# A two-helix minibinder against FliE

Our starting design was a 63-residue minibinder that laid two helices against the helices of FliE, a flagellar hook-basal body complex protein from Burkholderia lata.

The target: MTANVSGIGSVLQQMQSMAAQASGGVASPTAALAGSGAATASTFASAMKASLDKISGDQQHALGEAQAFEVGAPNVSLNDVMVDMQKANIGFQFGLQVRNKLVSAYNDIMQMSV

The starting binder: PSPMEVLKGEVKLMKKQYENIQKLKNAVSEAEAKGKDAAEILKIVFDMLEEMGKDNAELMAQI

Backbone model:
């Protein structure tokens, strides 16, 4: 399989896509591809951290709602809490699936040095 | 199971998931600060995602 620097770009795009779907938004992958040169590692790290922030932000929001409901907050319904928990869980599951794509991208990146 | 029991199980699972995500964020930031290249950061992410999947599966088996 012939992968160039596009293998890293593909991983970055997939990571941003997964994070955006986890947050219910649309990915913004083009900025991650702009640094194909010496800034590739920094661009990858930034995109990864942004994706993880979105996932953990959704989890923290849902956990906060669950805690508020448990203590009897009047504006928090169980149904809304469960919906937001489900959304955050879907985002986490997408994050785990990124691992499978990273295995493929890692192999492609390693083969690029040949 | 009642809706409250479902909620409590989901909260327990999500708290563990949240902790693992924070660990991964910190590892990526640390690797970047050390000047690791994209392949090294990718390897770190890969290894930690594998651990997160094992933790998630283990906790789901308990509920």

Every structure and binding change here was predicted by computation, not observed.

Binder helix 1 ran from target F69, past M85 and L52, to A45. Helix 2 came back along target F44, Y106, R99 and F92. Each round edited the running best, initially this design.

## Along helix 1 and across to target R99

Round 1 combined V11W, Q17L, I21H and K25W. By the model's reckoning, this variant was a far weaker binder than the start. Binder V11 and I21 had met hydrophobic patches, Q17 had hydrogen-bonded to target Q59, and K25 had paired with target D53. The variant could not be placed reliably, so its contacts offered no explanation.

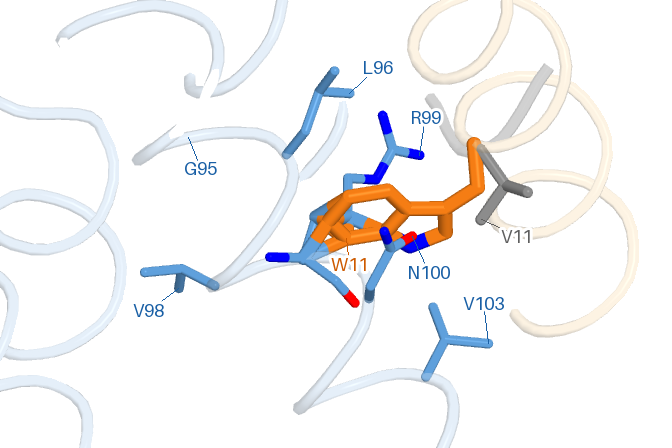
V11W near target L96 and R99, with the old binder overlaid on the new pose: old side chain gray, new orange, target blue. The close-ups each come from a single predicted structure, whose polar contacts are dashed; the text counts only contacts that most of the models share.

In round 2, L7F, Y18F and F46I likely favored complex formation by a wide margin, and all were carried forward. Binder L7 had touched target F69 and L78; phenylalanine also reached A66, E70, M82 and M85. Binder I46 added target L102 and Y106 to R99 and V103, while F18 stayed against target S56 and Q59. Broader hydrophobic coverage plausibly helped, though we cannot divide the credit.

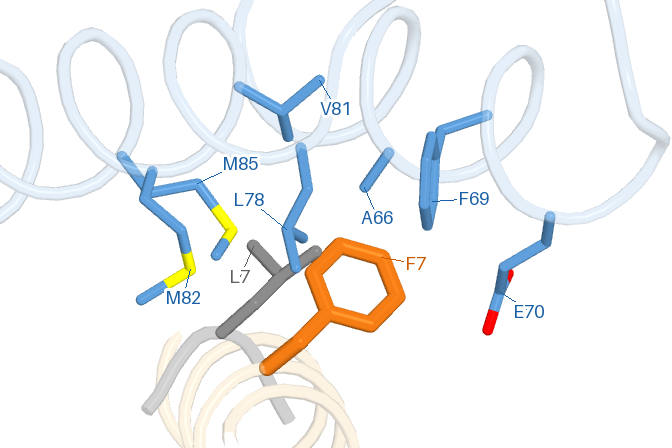
L7F among target F69, L78, M82 and M85.

Round 3 brought E10M, F18Q, S29D and N56T. Put simply, the binder was predicted to stick less tightly. Yet its Q18 hydrogen-bonded to target S56, Q59 and Q60, and its D29 formed a salt bridge with target K49. Polar groups must shed water to pair up, so these bonds may not have repaid the loss of the ring.

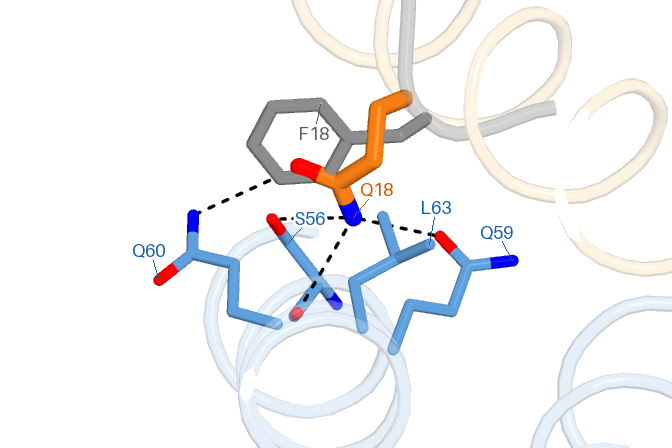
F18Q beside target S56, Q59, Q60 and L63.

For round 4, K15M with L49R gave a large loss in predicted affinity. Position 15 kept its contact with target L63. Binder L49 had leaned on target R99; arginine found hydrogen bonds to target L96 and N100, but put a positive charge beside R99. Repulsion was a reasonable suspect.

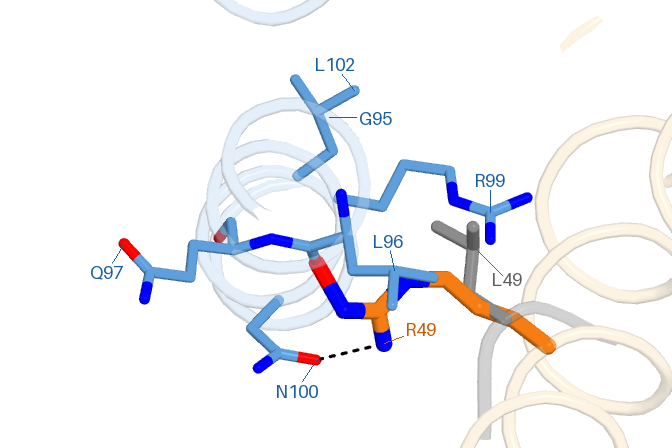
L49R beside target L96, R99 and N100.

With round 5's S2K, F7L, F18Y and I21L, the complex was likely looser than with the running best. Position 2 made no lasting contact either way. Leucine at 7 held only target A66 and F69, and leucine at 21 let go of target L52. The thinner packing probably outweighed a hydrogen bond from binder Y18 to target Q60.

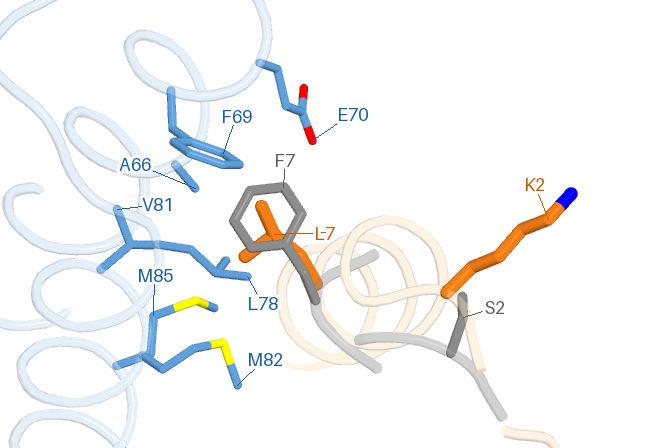
F7L and S2K, with target A66, F69, L78 and M82.

Swapping in M14I and F18P in round 6 left a far weaker predicted binder. Position 14 lost target L63 and A88, and position 18 lost target S56 and L63. Proline also lacks the backbone hydrogen a helix needs, so it may have disturbed helix 1.

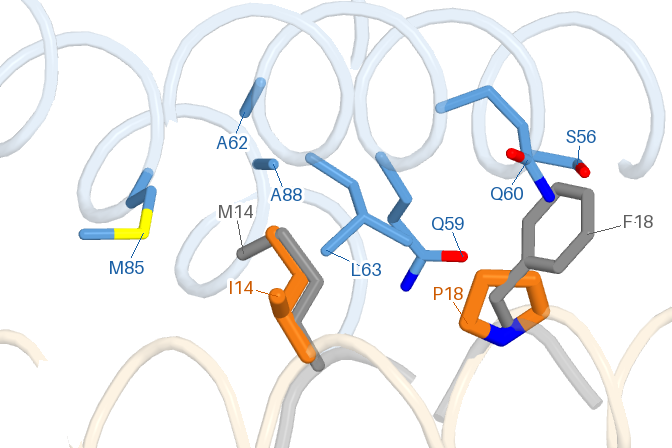
M14I and F18P facing target S56, Q59, L63 and M85.

## Around target F44 and Y106, and back to helix 1

Round 7 paired A38Y with E50W. The model reckoned this a stronger binder, and it became the running best. Binder A38 had only grazed target T40, A41 and F44; tyrosine settled against them and reached I109, plausibly filling unused space. Binder W50 still lay against target R99, without glutamate's salt bridge.

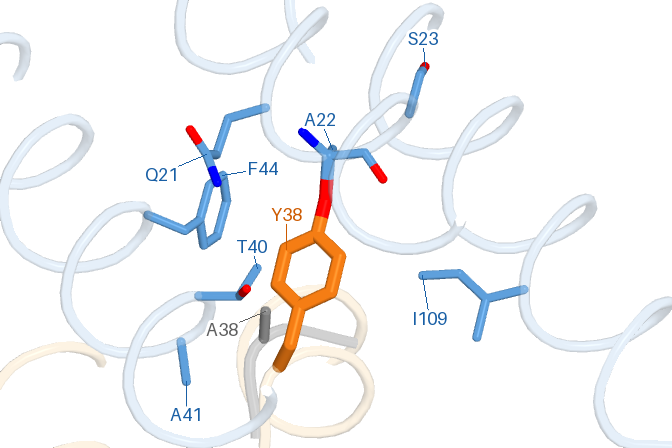
A38Y near target T40, A41, F44 and I109.

In round 8, K36W, L42I, I46V and L49E likely disfavored complex formation, and heavily. Binder W36 hardly engaged, and I42 lost target L102 and A105. Binder V46 gave up target Y106 and R99, including a backbone hydrogen bond. Binder E49 made no salt bridge with target R99, despite its opposite charge. Eroded hydrophobic packing along helix 2 was a plausible cause.

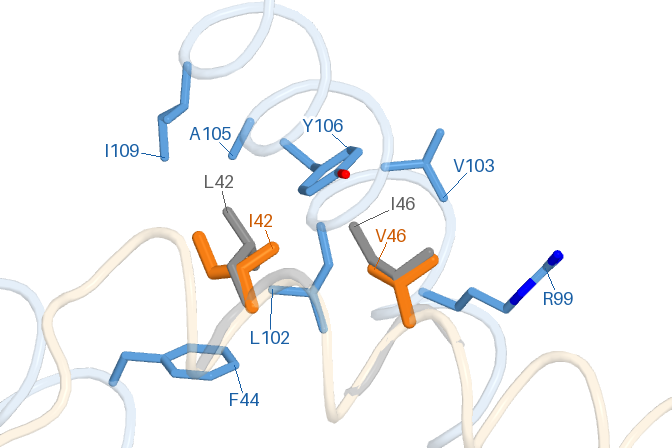
L42I and I46V against target F44, R99, L102 and Y106.

Round 9 tried F18L, I21H, A39H and I46M. In short, the binder was expected to hold far less tightly. Its L18 lost target Q59, its M46 lost target Y106, and its H39 met target I8. Binder H21 hydrogen-bonded to target Q59, but set a polar ring among target L52, I55 and F92, perhaps a costly burial.

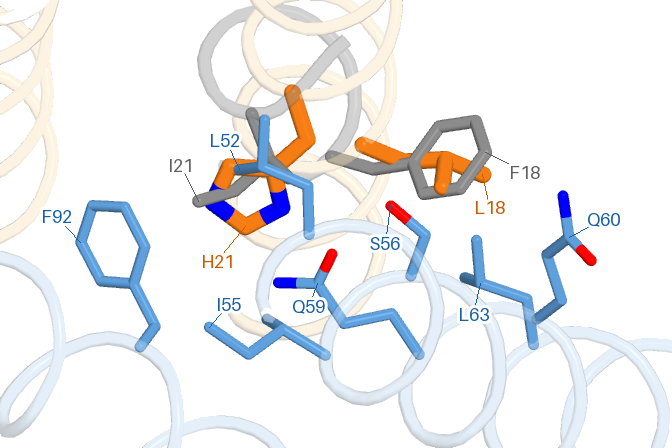
I21H and F18L near target L52, I55, Q59 and F92.

For round 10, Y38L, L42I and W50E came out about level in predicted affinity, so the running best stood. Binder L38 covered much the same patch as tyrosine, and I42 retained target F44, L102 and Y106. Binder E50 scarcely reached target R99, suggesting that the tryptophan's contact was dispensable.

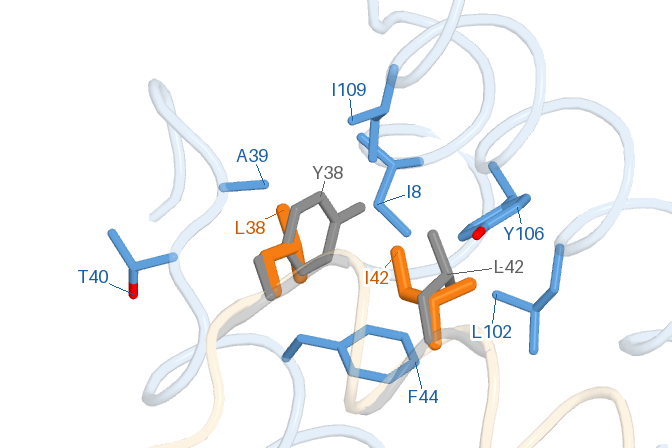
Y38L and L42I with target T40, F44, L102 and I109.

With V11L, Y38M and I41W in round 11, the complex was likely much looser. Binder L11 added target A66, M38 traded target T40 for M18, and W41 spread from target F44 onto A45 and M48. Meanwhile, binder E10, M14 and K15 each lost contacts. Extra bulk may have shifted helix 1, though the contacts did not settle the cause.

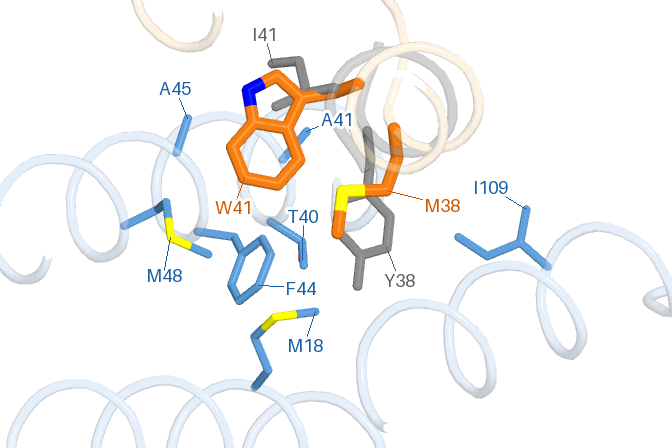
Y38M and I41W beside target A41, F44, A45 and M48.

Swapping in just Y38L and L42I in round 12 left an about equally good predicted binder, which was not kept. Both side chains still met target F44. This variant differed from round 10's only in retaining W50, and fared similarly, so the gain in round 7 probably owed more to position 38.

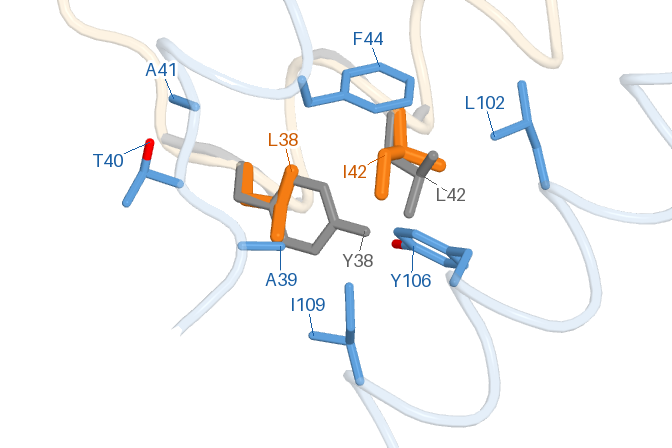
Y38L and L42I around target A41, F44 and Y106.

Round 13 paired V28I with L42I. As the model had it, the variant bound about as well as the running best, which stayed. Binder I28 added target M48 to A45 and K49, while I42 exchanged target L102 and A105 for I8. These changes either offset each other or mattered little.

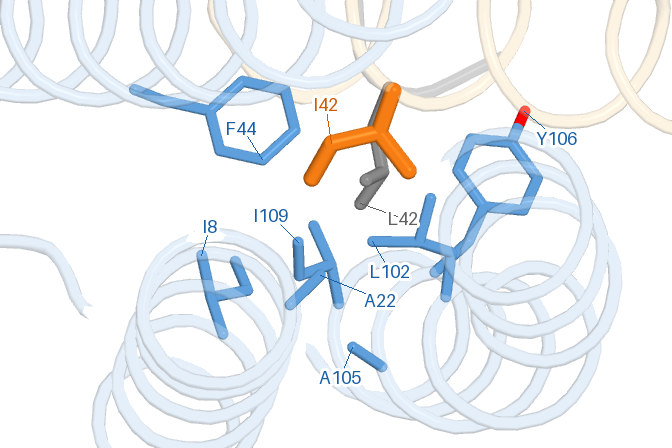
L42I among target I8, F44, L102 and Y106.

In round 14, M14I, V28I, Y38L and L42I likely favored complex formation slightly, and all were carried forward. Binder I14 kept target Q59, L63 and M85, trading A88 for N89. Binder I28 again reached target M48, and L38 and I42 flanked target F44. Either M14I or the combination could have supplied the edge. Isoleucine's acceptance at 14 also pointed toward proline as the trouble in round 6.

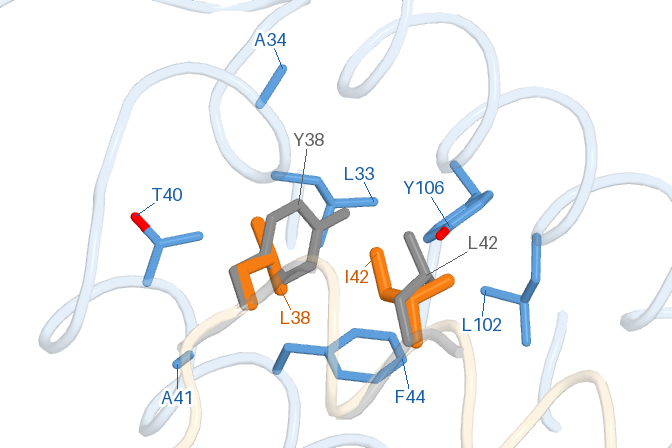
Y38L and L42I near target T40, F44, L102 and Y106.

## The surfaces at target F92, L63 and L102

Round 15 introduced M52W and G53N. Put simply, the binder's modelled grip was far weaker. Its M52 had rested on target F92; tryptophan went to I90 and F94 instead. Binder N53 now met target F92, while binder Q17 and I21 lost it. Larger residues here seemingly disrupted a contact that both helices had shared.

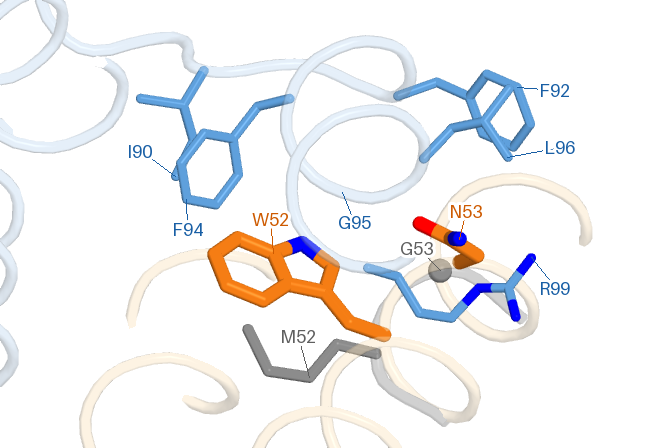
M52W and G53N beside target I90, F92, F94 and G95.

For round 16, K15I with I42V gave rough parity in predicted affinity, and neither was kept. Binder I15 touched target L63 as lysine had, while V42 lost target L102 but held F44 and Y106. Both positions appeared to allow some latitude.

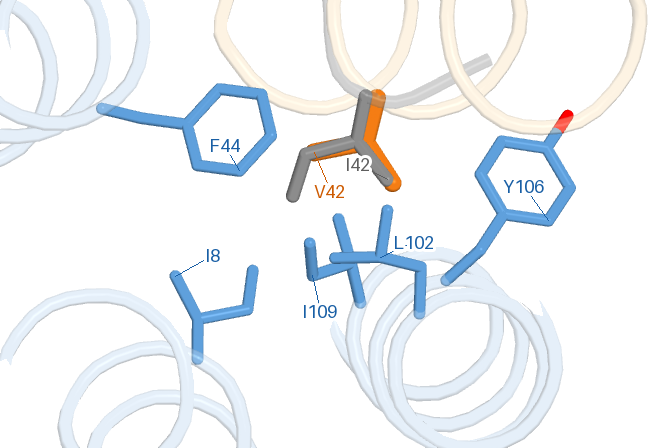
I42V with target F44, L102 and Y106.

## The whole interface

The overall best came from round 14 and was predicted to bind far better than the start, with a confidently modelled interface. It carried L7F, M14I, Y18F, V28I, A38L, L42I, F46I and E50W.

Its sequence: PSPMEVFKGEVKLIKKQFENIQKLKNAISEAEAKGKDLAEIIKIVIDMLWEMGKDNAELMAQI

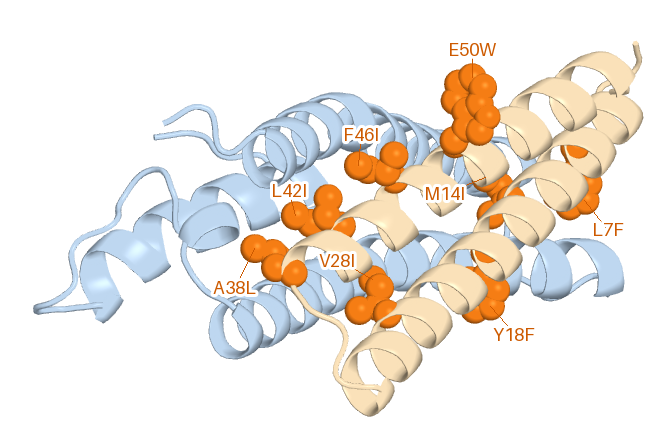
The final complex, target pale blue and binder pale orange, with side chains that differ from the start as orange spheres.

So what did FliE want from a binder? Since edits came in groups, each preference is an inference. On helix 1, the predictions favored phenylalanine at 7 for the patch around target F69 and M82, another at 18 across target S56 and Q59, and isoleucine at 21 against target L52, I55 and F92. Isoleucine or methionine suited 14, while binder K25 and E32 supplied salt bridges to target D53 and K49.

On helix 2, they favored leucine or tyrosine at 38 and a branched aliphatic residue at 42, both against target F44, with isoleucine at 46 spanning target R99 to Y106. Position 50 was forgiving.

They disfavored designs with a charge at 49, proline or glutamine at 18, histidine at 21, or extra bulk at 11, 41, 52 and 53. Overall, the predictions rewarded well-fitted hydrophobic side chains over added hydrogen bonds or sheer size.